Redesigning a nanobody against a DUF4911 protein

The target was a DUF4911 domain-containing protein from unclassified Caudoviricetes, possibly one domain of it: MLEFKIKCVRGRRMYKLFSFLREVLYGRGVISSTVIDWELGEITLSIFAPGEEETLTEEIKQYCEQHSSLTFLS

The starting binder was this nanobody (VHH): QVQLVESGGGSVQAGGSLRLSCAASGSTSSINAYGWFRQAPGKEREGVAALGTRTGRTYYADSVKGRFTVSLDNAKNTVYLQMNSLKPEDTALYYCAAFVLREIGEFSLKPDIYWGQGTQVTVSA

Predicted structure:
Amino acid sequence: MLEFKIKCVRGRRMYKLFSFLREVLYGRGVISSTVIDWELGEITLSIFAPGEEETLTEEIKQYCEQHSSLTFLS
Amino acid sequence: QVQLVESGGGSVQAGGSLRLSCAASGSTSSINAYGWFRQAPGKEREGVAALGTRTGRTYYADSVKGRFTVSLDNAKNTVYLQMNSLKPEDTALYYCAAFVLREIGEFSLKPDIYWGQGTQVTVSA
């Protein structure tokens, strides 16, 4: 299982991020933990998808890089 | 509350096959995914295969793709790992896991993970 965090400094961006994560993870049948700390603006993710965890993580990292309010943390 | 019991482990020569079984009991309708993990001595536990119960989608570590197949018999609540073309590097203690997603807050989900006791697979050259 692979774990990482995303920092988001805008509340509306948080909801859009969550929508993206649902599509990439739950929409593809990936087992994941999504824990949101609303005070810190942080999402902690754990992913279980043998053989595809690195690819999924890179896709999520690229999404974060497209939005200045998001920071991918490892 | 989920209980998992693995079976089917044993010793086999390289190139052989084994079929592991994981019988689930308890609140099995709540299970969102099954996983197979393995741990060799001195190594970290690694995910080998997974099966999502909602979609039926399967995942395999690169080291086992094309050799291992995970499947589920819903009537028996039993998940299987068919292991073919076994190599000495497949020697490990194999664990079954069941994942039950639990909502823990607004937009927050966390799986409860239930583990079996493990079953030993030994592949000799």

The site on the target spanned a strand from S32 to I36, helical residues including Y15, F18 and Y26, and loop residues including M1, G29 to I31, W38 and F48 to E52. The nanobody's CDR3 loop lay along the strand, while CDR2 and the nearby framework met the regions around target R28 and P50. Numbering runs sequentially along each chain, without an antibody scheme.

All structures and binding effects here were predicted by computation, and none was measured in a lab. Each variant was made from, and compared with, the parent sequence, meaning the best design up to that point. Swaps always refer to binder residues.

1. Y59W+F99L changed two aromatic residues. Y59, in CDR2, had hydrogen-bonded to the backbone of target R28 and rested against A49, P50 and E52, while F99, in CDR3, had touched target M1, I31 and F48. Computed binding went down sharply. No reliable binding arrangement emerged, so neither swap could be singled out.

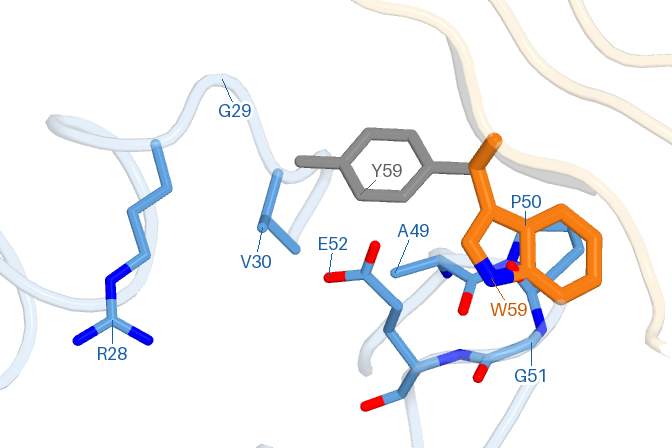
Y59W is laid onto the parent's pose near target R28, A49, P50 and E52, with the old side chain gray, the new one orange and target residues blue. Dashes in these pictures mark polar contacts in a single prediction; the text counts only contacts that most of the models share.

2. G105S+S108I altered CDR3, where G105 had no lasting target contact and S108 hydrogen-bonded to the backbone of target I36. The pair was disfavored by the calculation, and its placement was uncertain. Isoleucine lacks serine's hydroxyl, and replacing glycine can restrict a loop, so either swap could have contributed.

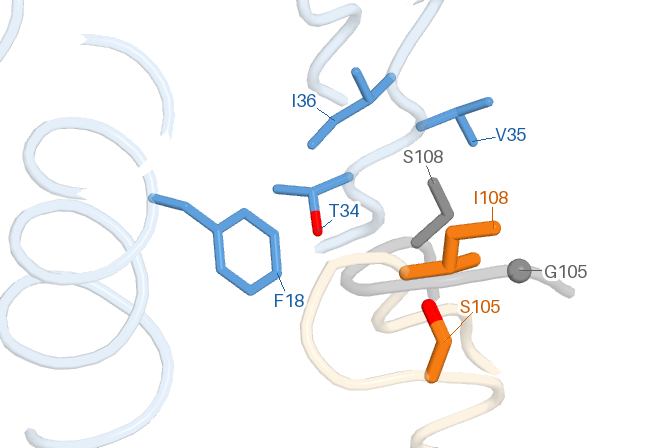
G105S and S108I are shown with target F18, T34, V35 and I36.

3. In N32D+F107Y, the old N32 of CDR1 had grazed target I31, and F107 of CDR3 had sat against target Y15, F18 and W38. Computed binding went up, and this variant became the parent sequence. D32 still grazed I31, and Y107 kept the same aromatic neighbors. The contacts did not reveal whether the added charge or the added hydroxyl helped.

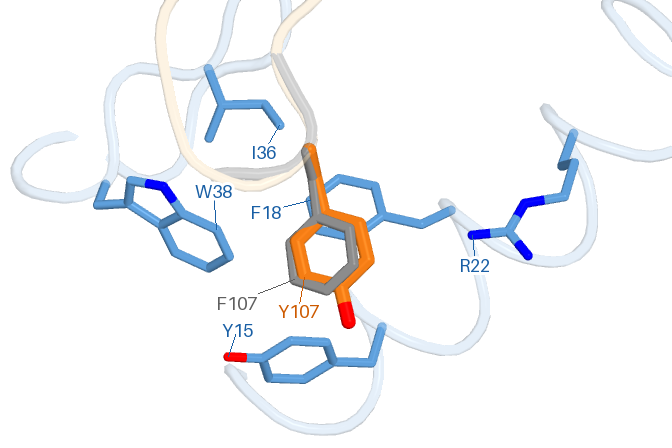
F107Y appears beside target Y15, F18, R22 and W38.

4. Y107W+S108I enlarged the ring that touched target Y15, F18 and W38 and replaced the serine bonded to target I36. The calculation strongly disfavored this variant and could not place it with confidence. Crowding by tryptophan and loss of the serine hydroxyl were both plausible causes.

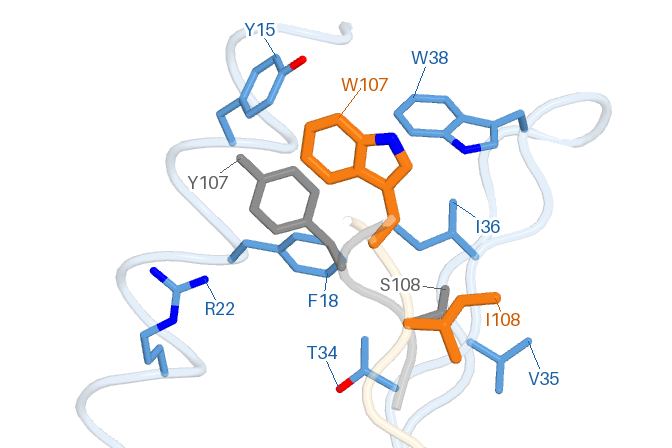
Y107W and S108I are drawn with target Y15, F18, I36 and W38.

5. A33I+S108P replaced a CDR1 alanine lying against target I31, along with the serine that bonded to target I36. Computed binding fell steeply. The nanobody adopted a different pose, with I33 against target G29, F48 and P50, and P108 against target T34. Extra bulk at 33 or a rigid proline at 108 may have been incompatible with the earlier fit.

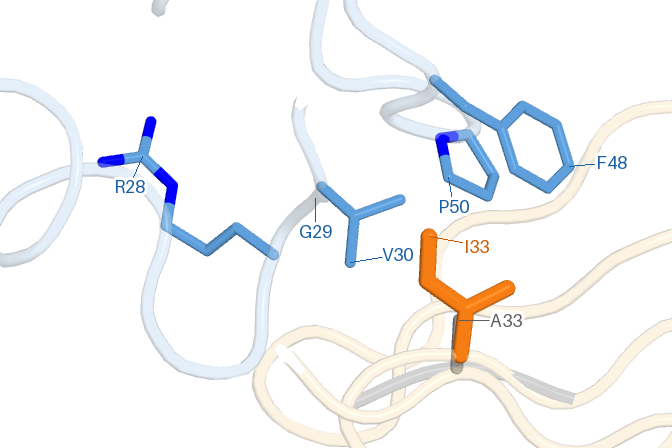
A33I is shown near target G29, F48 and P50, with the old binder laid onto the new pose.

6. F99L, on its own, changed the ring that contacted target I31 and F48 in the parent sequence. It was heavily disfavored by the calculation, with no dependable pose. Leucine is also hydrophobic, so the position probably needed phenylalanine's size or flat aromatic face as well.

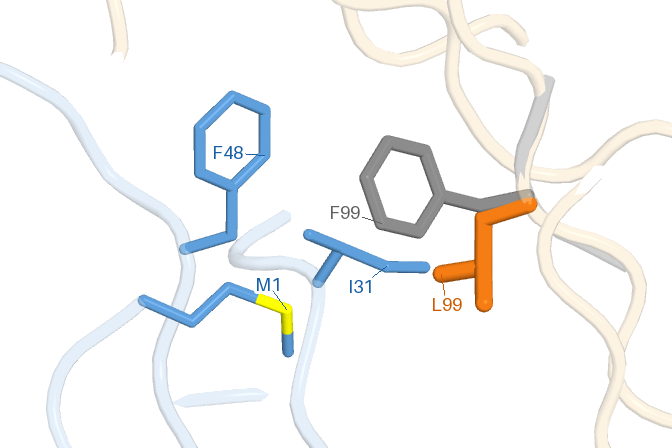
F99L is laid onto the parent's pose beside target M1, I31 and F48.

7. R57Q exchanged a CDR2 arginine, salt-bridged to target E52, for neutral glutamine. The calculation favored the swap, and it joined the parent sequence. Q57 rested against target R28, while binder K65 took up a salt bridge with E52. Removing a positive charge near R28 may have eased repulsion while still leaving E52 with a partner.

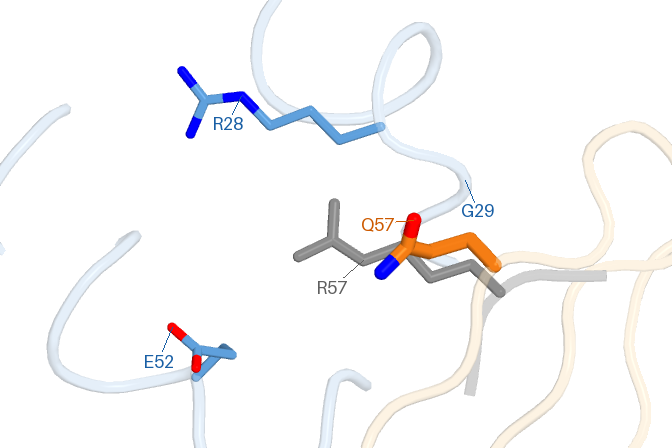
R57Q is shown with target R28, G29 and E52.

8. Y107F+L109I made two conservative swaps in CDR3. Y107 had touched target Y15, F18 and W38, and the backbone of L109 had hydrogen-bonded to target S33 and the backbone of T34. Computed binding was essentially unchanged, so the parent sequence stayed. Both new residues kept those contacts, suggesting that the ring mattered more than the hydroxyl at 107 and that the backbone did much of the work at 109.

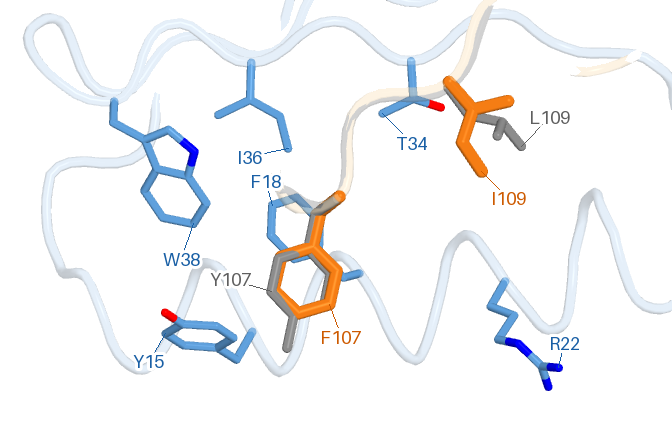
Y107F and L109I appear with target Y15, F18, T34 and W38.

9. D32N+S108G restored asparagine where D32 brushed target I31 and removed the side chain that bonded to target I36. Computed binding went down. N32 kept the faint contact, while G108 only skimmed target T34 and I36. The missing hydrogen bond was a likely cause, although the lost charge at 32 could also have mattered.

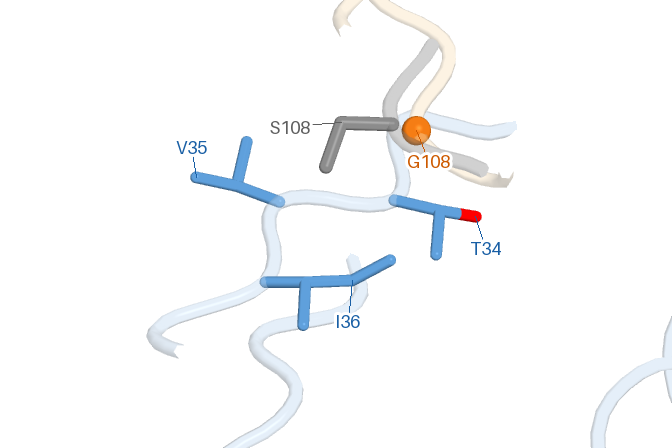
S108G is drawn alongside target T34, V35 and I36.

10. I113S put a small polar residue in place of a CDR3 isoleucine that lightly touched target M1. This variant was strongly disfavored by the calculation. S113 made no persistent target contact, but losing so faint a touch hardly explained the drop. Isoleucine may have helped support the shape of CDR3.

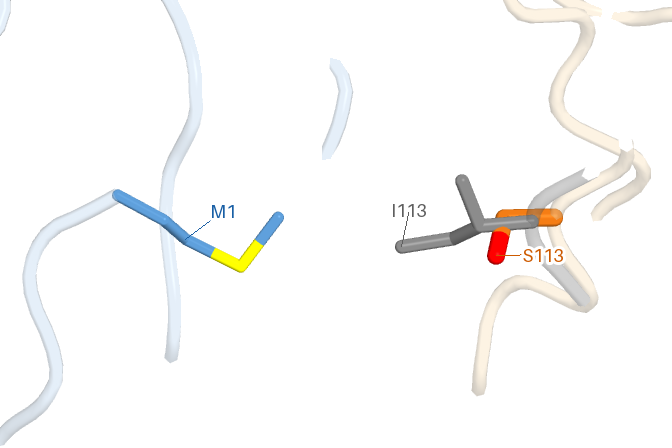
I113S is shown with target M1.

11. Y59N shortened the residue that bonded to the backbone of target R28 and lay against V30, A49, P50 and E52. Computed binding dropped a long way. N59 reached only P50 and E52. Elsewhere, binder R54, K65 and L109 lost their bonds to the target's Y26 backbone, E52 and S33, respectively, suggesting that tyrosine helped seat the wider interface.

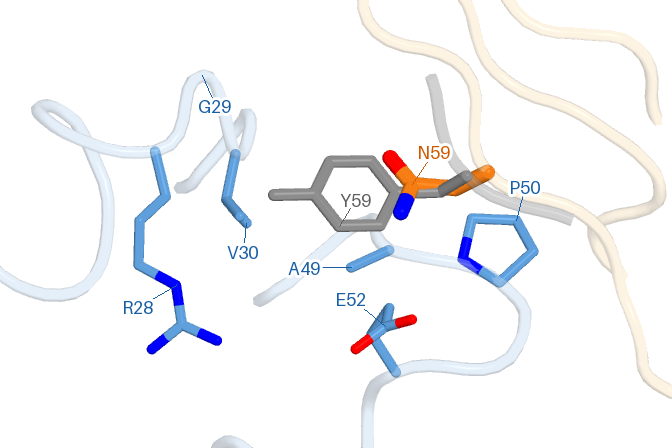
Y59N appears among target R28, V30, A49, P50 and E52.

12. A50F+Y107V added a ring in CDR2 and removed one in CDR3. A50 had nestled against target F48 and P50, and Y107 against target Y15, F18 and W38. The calculation heavily disfavored the pair and gave no trustworthy pose. Overfilling one spot, underfilling the other, or both could have been responsible.

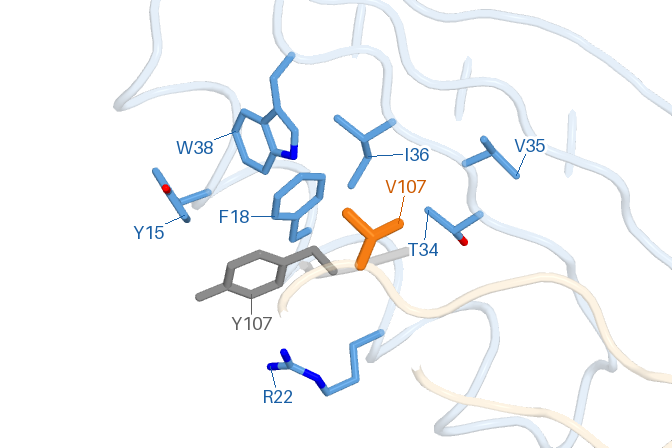
Y107V is laid onto the parent's pose near target Y15, F18 and W38.

13. A33G+L109T changed the alanine against target I31 and the leucine whose backbone bonded to target S33 and T34. Computed binding rose, and both swaps entered the parent sequence. T109 lost the S33 bond but kept the backbone pairing with T34, and its hydroxyl also bonded to that backbone. G33 only grazed I31, and binder L101 lost its contact there, while binder F99 and P111 gained contact with target M1. The new hydrogen bond or the shifted packing may have helped, but neither swap was tested alone.

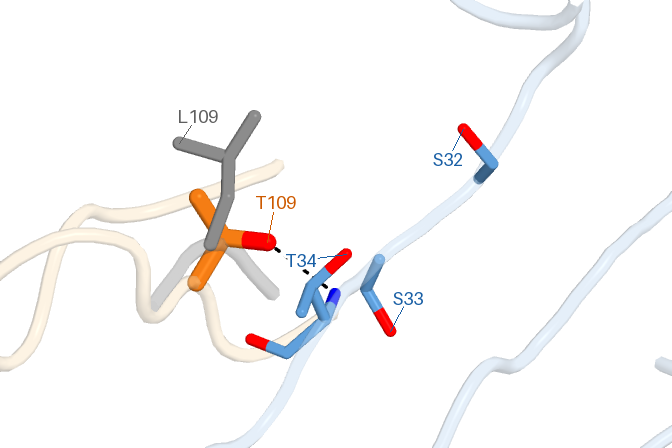
L109T is shown beside target S32, S33 and T34.

14. S108I, now by itself, replaced the serine hydrogen-bonded to the backbone of target I36. Computed binding went down sharply. I108 merely brushed target T34, I36 and W38, and binder P111 lost contact with target M1. This supported the idea that a small polar side chain suited the strand's backbone better than a branched hydrophobic one.

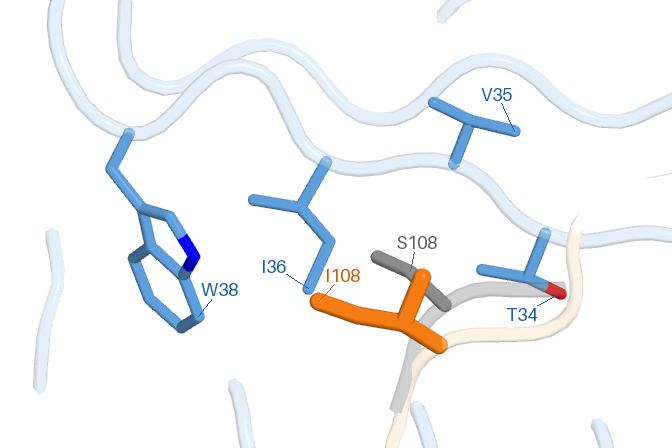
S108I is drawn with target T34, V35, I36 and W38.

15. R54D+Y59R altered charges in CDR2. R54 had leaned on target Y26 and hydrogen-bonded to its backbone and side chain, while Y59 had bonded to target R28 and touched V30, A49, P50 and E52. The variant was strongly disfavored by the calculation. R59 lost P50 but bonded to the backbones of target R28 and G29 and formed a salt bridge with E52, whereas D54 had no stable contact. The new bonds apparently could not offset losing the hold on Y26, the tyrosine ring, or both.

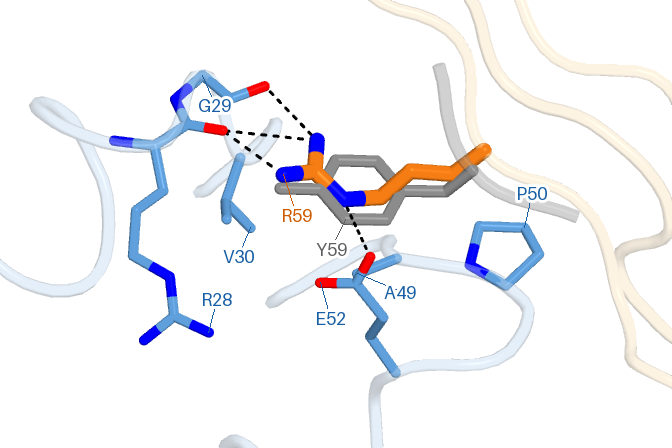
Y59R appears with target R28, G29, P50 and E52.

16. In Q57R+K110I, the old Q57 had rested on target G29, and K110 of CDR3 had made no consistent target contact. Computed binding declined. R57 only grazed target R28, G29 and E52, and I110 brushed target S33 and V35. This fit the earlier preference for glutamine at 57, though K110I may have shared the cost.

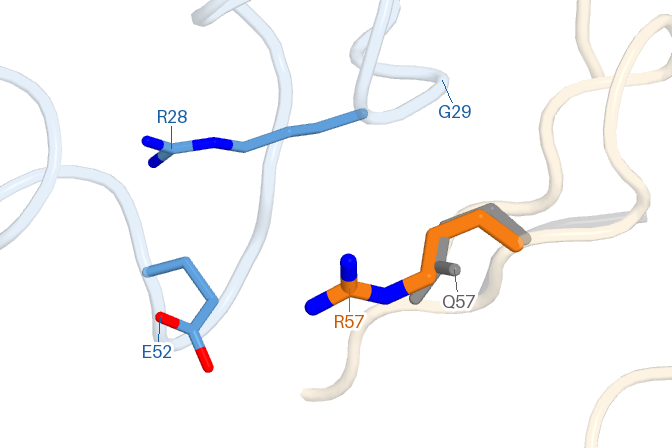
Q57R is shown near target R28, G29 and E52.

17. A50F+S108I enlarged both the alanine against target F48 and P50 and the serine bonded to target I36. The calculation strongly disfavored the combination, leaving its pose unresolved. S108I had already been very costly alone, so this said little about A50F itself.

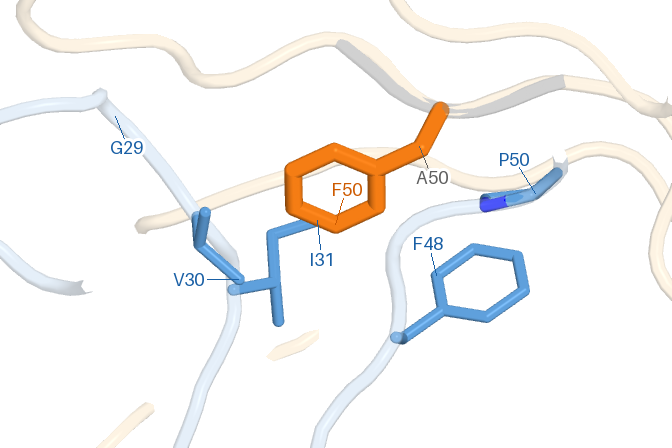
A50F is laid onto the parent's pose beside target I31, F48 and P50.

18. R54F+Y59V put hydrophobic residues where R54 had bonded to target Y26 and Y59 to the backbone of target R28. Computed binding fell far below that of the parent sequence, and no convincing complex emerged. Neither new side chain could form those hydrogen bonds, a plausible reason that could not be pinned on one swap.

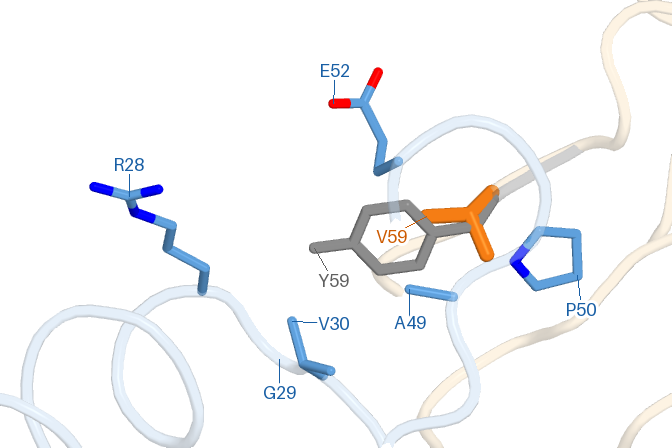
Y59V is laid onto the parent's pose among target R28, V30, A49, P50 and E52.

The best design was variant 13, which carried N32D+A33G+R57Q+F107Y+L109T: QVQLVESGGGSVQAGGSLRLSCAASGSTSSIDGYGWFRQAPGKEREGVAALGTRTGQTYYADSVKGRFTVSLDNAKNTVYLQMNSLKPEDTALYYCAAFVLREIGEYSTKPDIYWGQGTQVTVSA

Its computed binding was far above that of the starting nanobody, and its interface was predicted with confidence.

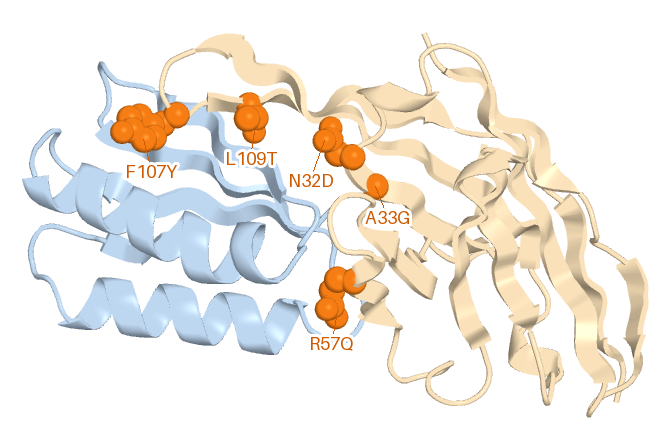
The final complex is shown with the target pale blue, the binder pale orange and the side chains that differ from the start as orange spheres.

Against this target, the predictions favored a binder that combined aromatic packing with hydrogen bonds to the target's backbone. Single swaps gave the clearest support for tyrosine at 59, between target R28 and the P50 loop; phenylalanine at 99, against target M1, I31 and F48; and serine at 108, bonded to target I36. They also favored neutral glutamine over arginine at 57, and isoleucine over serine at 113 despite its scant contact.

Paired swaps pointed more tentatively to tyrosine or phenylalanine at 107 against target Y15 and F18, arginine at 54 for target Y26, and a small residue at 50 beside target F48 and P50. Binder D32, G33 and T109 came from favored pairs, with T109 bonding to the target strand. The binder's F37, Y60 and P111 also lined the interface but were never varied.

The predictions argued against removing the rings at 59 and 99, taking the hydroxyl from 108 and, less certainly, adding bulk at 33, 50 or 107. New hydrogen bonds and salt bridges did not guarantee higher computed binding when established contacts were lost in the same variant.